# A minibinder for an actinomycete transcriptional regulator

A tryptophan sits on a strand of our target, right next to an arginine in a loop. The target is a transcriptional regulator from Actinomycetes, and its partner is a helical minibinder of 67 residues. Every structure and outcome here is computed, and none has been tested by experiment.

The target: MRVALLAQAAAREHSSGVVESIEAELTRDAATLLAVAADPVRLTLLNRLAASGTRCVCDLQLDPPIPANLLSYHLRMLREAGLVTTARRGRWVDYTLAEDALERLHAALPVAAATRAECGSCR

The starting binder: MRSRKELYEELKRLWNELMEKSSDYNEENSGLYANIKLYIEFVKDGEDITNEEMEEQIEFMRELLAQ

The predicted pose of the binder on its target:
Amino acid sequence: MRVALLAQAAAREHSSGVVESIEAELTRDAATLLAVAADPVRLTLLNRLAASGTRCVCDLQLDPPIPANLLSYHLRMLREAGLVTTARRGRWVDYTLAEDALERLHAALPVAAATRAECGSCR
Amino acid sequence: MRSRKELYEELKRLWNELMEKSSDYNEENSGLYANIKLYIEFVKDGEDITNEEMEEQIEFMRELLAQ
């Protein structure tokens, strides 16, 4: 079922260059995610959430404090990238590290491959 | 009987007034103000916030401005 319908729809074009295009897309997505995390303010926020779980915005302010619009901007970028989740508690907004945030960040980094075999890397 | 759109516009207006009064950085309240901004983003994004809750937020912001 899966093979017949997919072959009918698009498989003819994919065999000619899809691998290279998919690799470029995955690299862009990984670079985008890493760029969101790479900012010193955003990395600080991520570290605090990883260490302590859910926090109100008031408890996420840096020391020394940054302007409110800047703090809210950084938190929105983290939320739009899916690295944090939010929950409303009345007028308060609480932030939590997304369950898969660290997995996604680690998956965006290069992976060492040289240790799989004793002479796998001799070429 | 203000509509959700009118309440959202009032929230934005009050936010701009708060930022004008604190145009110099106000570290004592910066976390509170960041929370208010994010609350307004929730309203913009269509989160399940009732008109009554928005009215309460508006009153809270007016009290802050009166200080």

That tryptophan is the target's W92, and the arginine is R91. The binder's second helix reaches from this pair across to the target helix carrying A68, S72 and R76. Every mutation is on the binder, and each variant is built from the best design so far and compared with it.

## S30→G

We begin on the second helix, where S30 hydrogen-bonds to the target's Q61. The glycine variant is predicted to be about equivalent, so we keep serine. G30 only grazes the target's Q61 and A68, which suggests that the hydrogen bond contributes little.

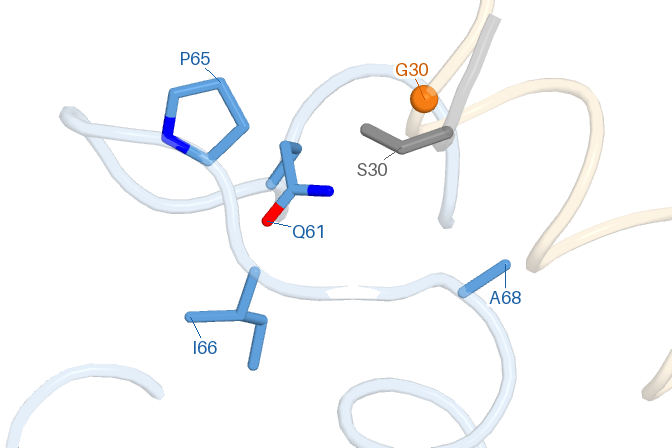
S30→G near the target's Q61, P65, I66 and A68, with the old side chain gray, the new one orange and target residues blue. Dashes in these pictures mark polar contacts in a single prediction; the description keeps to bonds found in a majority of the models.

## E41→Q/E53→W

E41, on the second helix, forms a salt bridge with the target's R76, and E53, on the third, forms one with R88. Together these mutations are predicted to reduce affinity sharply, and we drop them. The binder no longer has a reliable placement. Lost charge pairing or the bulk of tryptophan could be responsible, and this variant cannot separate them.

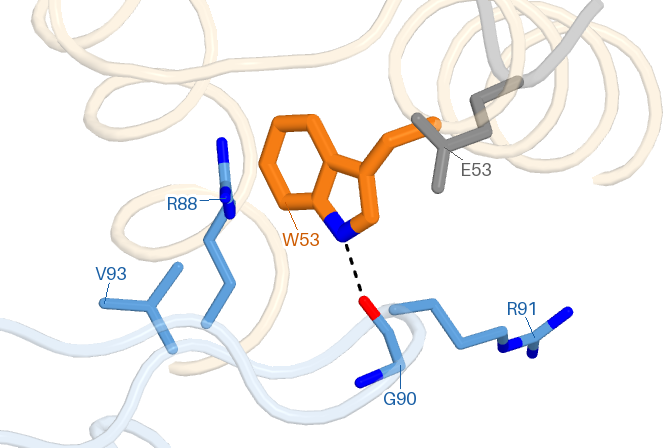
E53→W with the target's R88, G90, R91 and V93.

## D45→E

D45, late in the second helix, pairs with the target's R76 and R79. Lengthening it makes no real difference to predicted binding, and aspartate stays. Glutamate pairs with R79 alone, so the link from here to R76 seems dispensable.

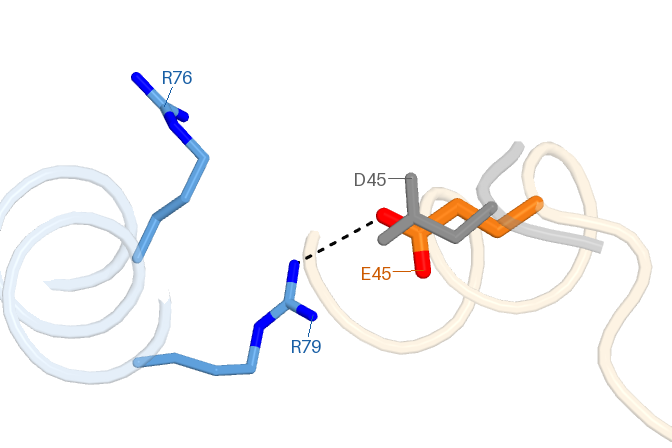
D45→E with the target's R76 and R79.

## Q57→R

On the third helix, Q57 just brushes the target's R91. With arginine here, the binder is predicted to bind less tightly, so glutamine remains. The complex becomes too uncertain to read contacts from, but repulsion between the new positive charge and R91 is a plausible cause.

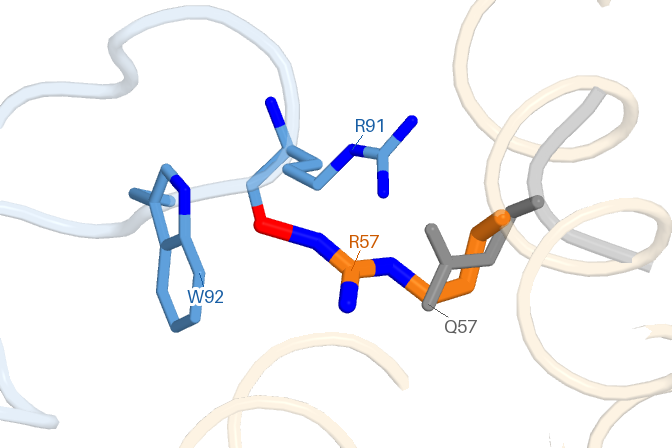
Q57→R with the target's R91 and W92.

## M19→Q

M19, on the first helix, makes only glancing contact with the target's N69. The computed binding is on par with the best design so far, which stands. Glutamine hydrogen-bonds to N69 while the binder's W15 loses contact with it, and the changes may cancel.

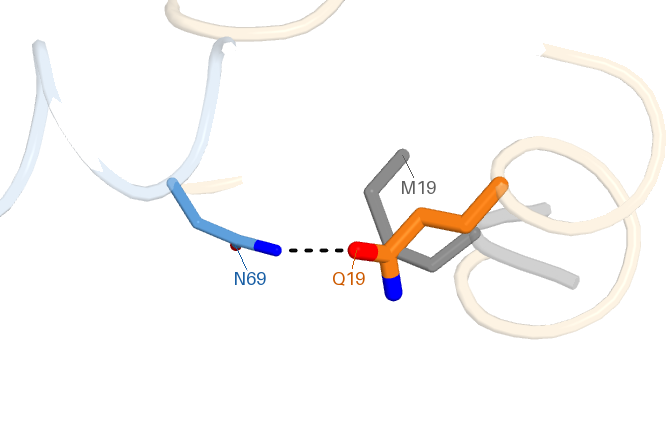
M19→Q with the target's N69.

## Y25→E/I49→F

Y25, on the second helix, rests against the target's P67, and I49, in a loop, against R88. This pair is expected to leave the strength of the complex unchanged, and is not kept. E25 finds no lasting partner, while F49 still lies on R88. The binder's Y39 and F42 leave R88, and F42 picks up the target's R79, so contacts shift without evident benefit.

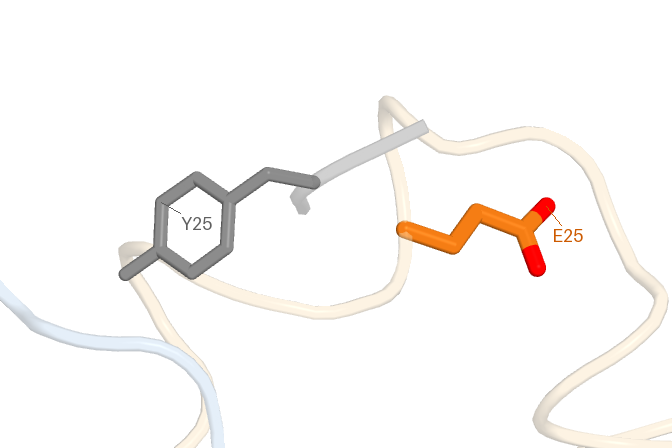
Y25→E with the old binder laid onto the new pose and no target residue close enough to draw.

## Y39→F

Y39, on the second helix, lies against the target's R88 and R91. Without its hydroxyl, the design is predicted to be better, and we carry F39 forward.

The ring stays on R91 but leaves R88. The binder's F42 now touches the target's R79, its E47 forms a salt bridge with R79, and its Q57 hydrogen-bonds to the R91 backbone. Meanwhile its W15 loses the target's N69, and its D45 loses the bridge to R79. Burying a hydroxyl without a good partner is costly, so removing it may let the surfaces settle together.

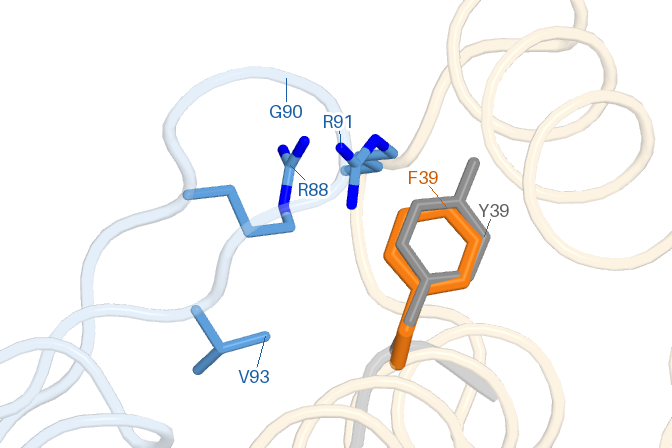
Y39→F with the target's R88, G90, R91 and V93.

## K37→Y

K37, also on the second helix, touches the target's S72. Tyrosine is predicted to enhance affinity greatly, and it joins the best design so far. The ring spreads across the target's A68, N69 and S72, although the binder's Y25 and A34 lose the target's P67 and L71, respectively. A broad ring probably covers these small side chains better than a flexible lysine. Shedding positive charge near an arginine-rich surface may also help.

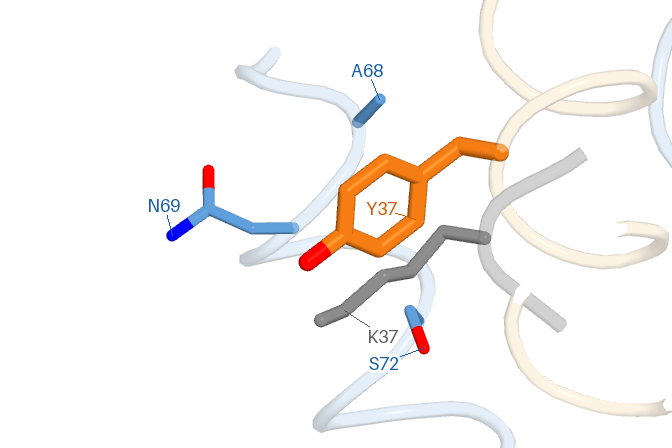
K37→Y with the target's A68, N69 and S72.

## L38→V

Next door, L38 at this stage contacts the target's V57 and S72. Valine brings a predicted gain in binding, and we keep it. It retains those partners and adds the target's V93. How does a smaller side chain gain a neighbor? Perhaps leucine holds the helix slightly away, and valine lets it sit closer.

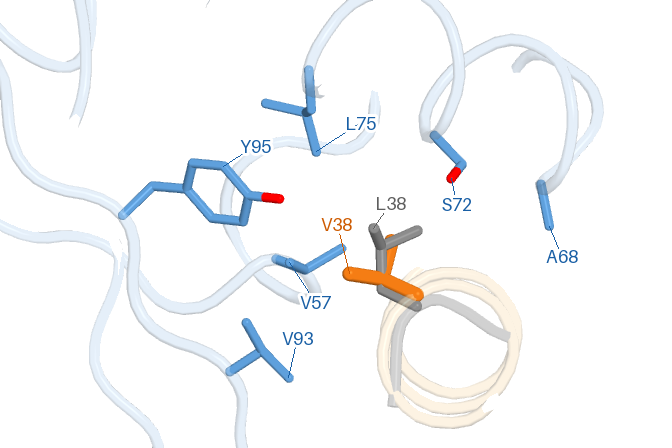
L38→V with the target's V57, A68, S72, L75, V93 and Y95.

## F60→Q

F60, on the third helix, leans on the target's R91. With glutamine, the modelled binder appears to hold on just as tightly, so phenylalanine stays. Q60 both rests on R91 and hydrogen-bonds to it, and the binder's S30 now packs against the target's Q61. Polar contact may make up for the missing ring.

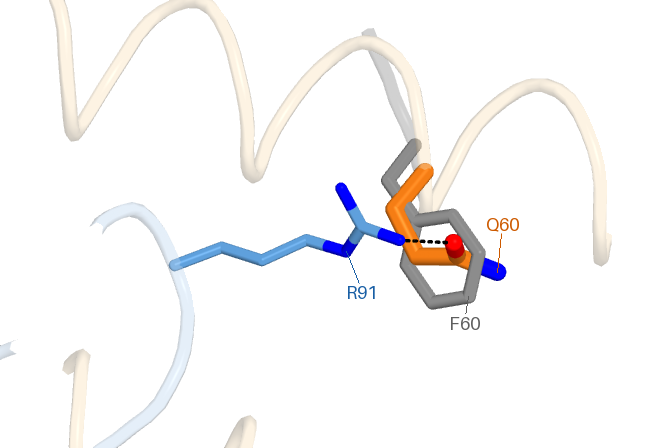
F60→Q with the target's R91.

## F60→Y

Now we give that same ring on the target's R91 a hydroxyl. Predicted binding is again level, and F60 remains. Tyrosine lies against R91 too, so this position seems to accept varied side chains that can run alongside an arginine.

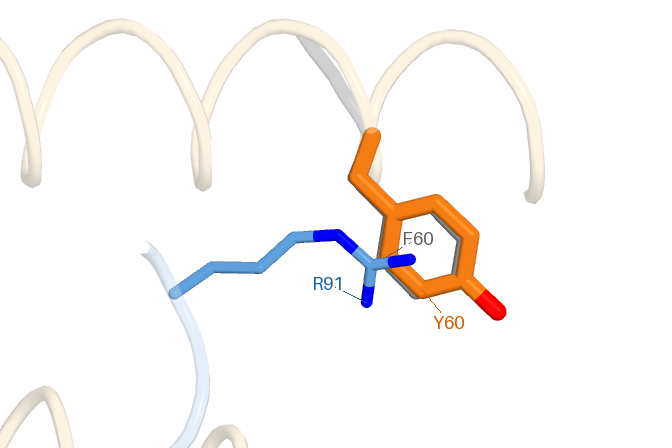
F60→Y with the target's R91.

## N26→L/E56→D

N26, on the second helix, has no stable target contact, and E56, on the third, only skims the target's G90 and R91. The pair is expected to strengthen the complex, and both mutations go forward.

L26 still has no steady partner, but D56 forms a salt bridge with R91. The binder's S30 also settles against the target's Q61, and its F60 reaches W92. The shorter acid may place its charge better, though leucine could help by stabilizing the helix. Neither is tested alone.

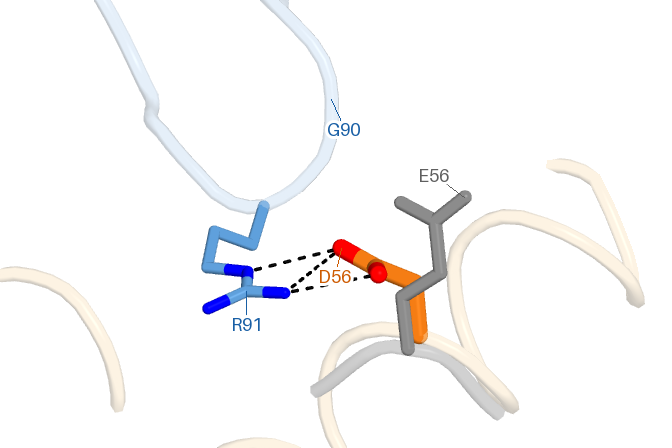
E56→D with the target's G90 and R91.

## E27→I

E27, early in the second helix, lies against the target's P65. Isoleucine is computed to be equivalent and is not adopted. It keeps the proline contact, while the binder's N35 gains the target's C58 and its E41 hydrogen-bonds to S72. Touching this proline apparently requires no charge.

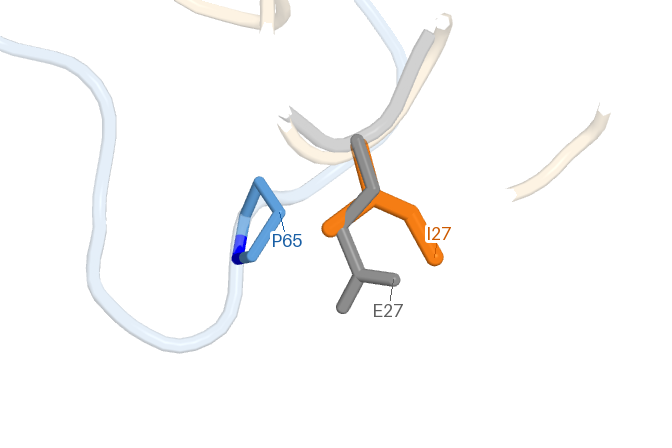
E27→I with the target's P65.

## E47→F

The loop residue E47 has a salt bridge with the target's R79. Phenylalanine is predicted to be neutral for affinity, so glutamate stays. The ring packs against R79, and the binder's N35 again gains the target's C58. Arginine can partner rings as well as acids, which may explain the even trade.

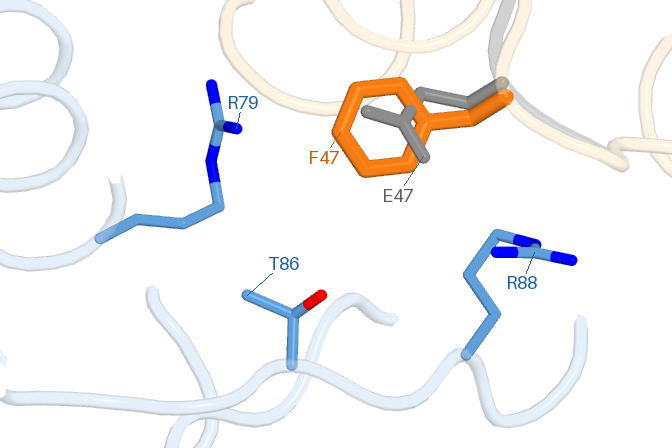
E47→F with the target's R79, T86 and R88.

## L32→A

L32, on the second helix, rests on the target's tryptophan, W92. Trimming it makes no appreciable difference to predicted binding, and we retain leucine. Alanine only brushes the target's C58, while the binder's D56 gains a hydrogen bond to the R91 backbone. Either that compensates, or the leucine contact matters less than it looks.

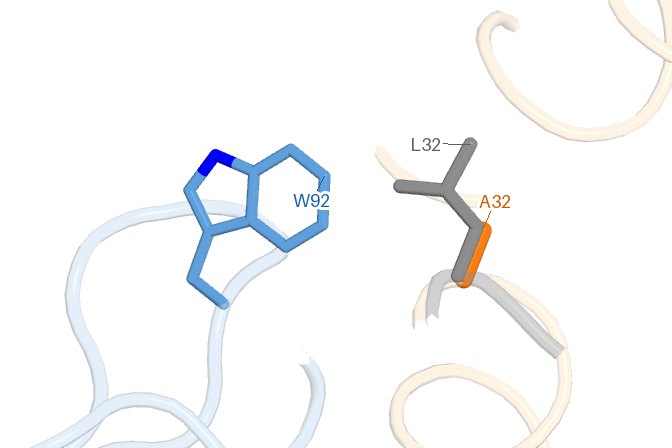
L32→A with the target's W92.

## E27→W/G31→Q

On the second helix, E27 touches the target's P65, and G31 sits just within reach of V57, C58 and Q61. With both enlarged, the binder is predicted to bind less tightly, and we discard the pair. W27 covers the target's P64 and P65, and Q31 presses on C58 and Q61, while the binder's S30 loses its packing on Q61. Added contact is evidently not enough. Crowding is possible, but we cannot assign it to either mutation.

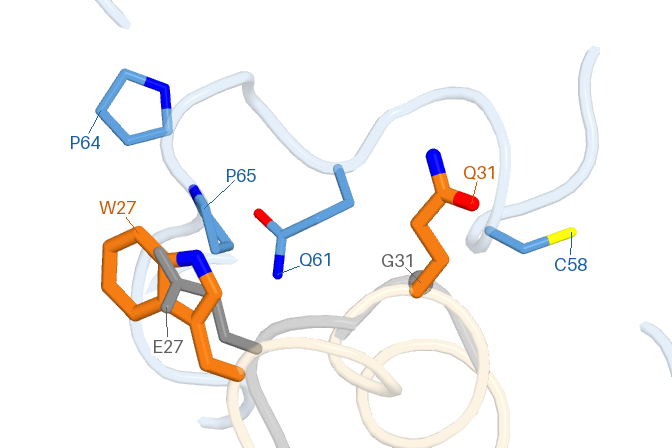
G31→Q and E27→W with the target's C58, Q61, P64 and P65.

## E41→Q

By now, E41 only grazes the target's S72 and R76. The glutamine variant is predicted to be on par with the best design so far, so E41 stays. Q41 keeps just a faint contact with S72. This casts suspicion on E53→W in the earlier pair, though only tentatively, because E41 had a salt bridge in that design.

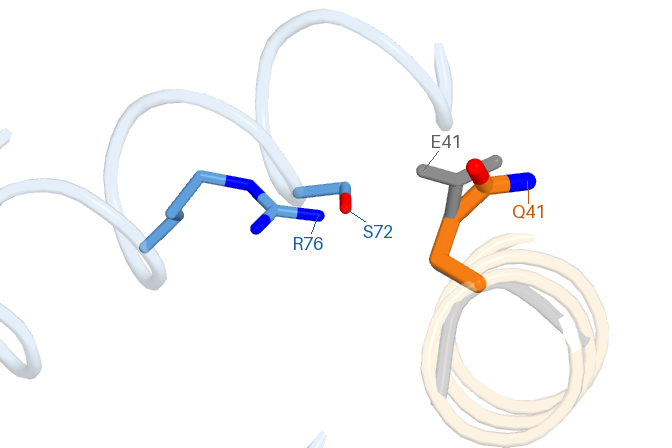
E41→Q with the target's S72 and R76.

## G31→I/A34→E

G31 lies close to the target's V57, C58 and Q61, and A34, a turn further along, sits against A68. These mutations are expected to weaken the complex greatly, and neither is kept. No dependable pose emerges. Isoleucine may lack room, or glutamate may force a charge into a snug, nonpolar spot, or both.

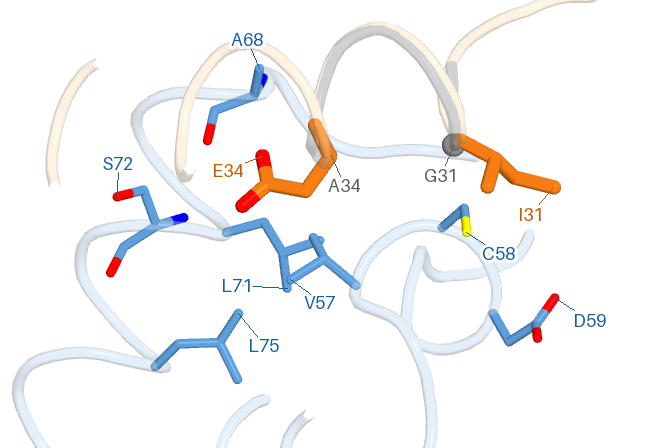
A34→E and G31→I, laid onto the earlier design's pose, with the target's V57, C58, D59, A68, L71, S72 and L75.

## The resulting design

The best design overall carries N26→L/K37→Y/L38→V/Y39→F/E56→D. It is predicted to bind far better than the starting binder, and its interface is modelled with confidence.

Its sequence: MRSRKELYEELKRLWNELMEKSSDYLEENSGLYANIYVFIEFVKDGEDITNEEMEDQIEFMRELLAQ

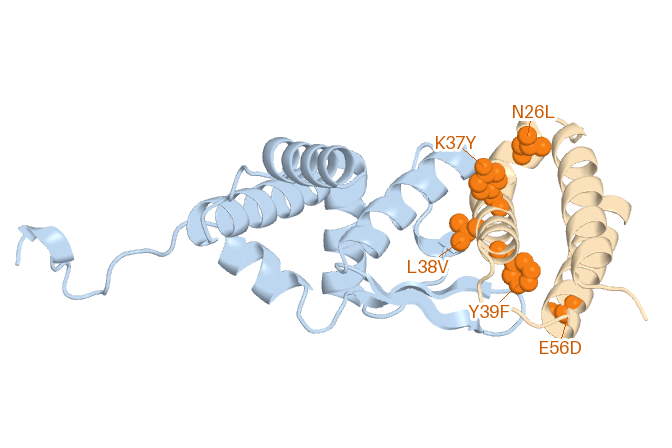
The whole final complex, with the target pale blue, the binder pale orange and side chains that differ from the start as orange spheres.

## What this target wants

The predictions favor a closely fitted second helix. That means a broad aromatic ring at binder position 37 over the target's A68, N69 and S72, a compact hydrophobic residue at 38 against V57 and V93, and phenylalanine rather than tyrosine at 39 beside R91. The binder's N35 hydrogen-bonds to the backbone of the target's R91 and V93, and its F42 rests on T86 and V93, though neither is tested by mutation.

Around that core, the favored design meets the target's arginines with acids, placing E53 at R88 and D56 at R91, although neither contribution is isolated. Binder positions 30, 32, 47 and 60 look tolerant of the changes tried.

The predictions argue against a positive charge at binder position 57. With less certainty, since the evidence comes from paired mutations, they also argue against tryptophan at 27 or 53 and against enlarging G31 or A34, where small side chains seem to let the helix lie close.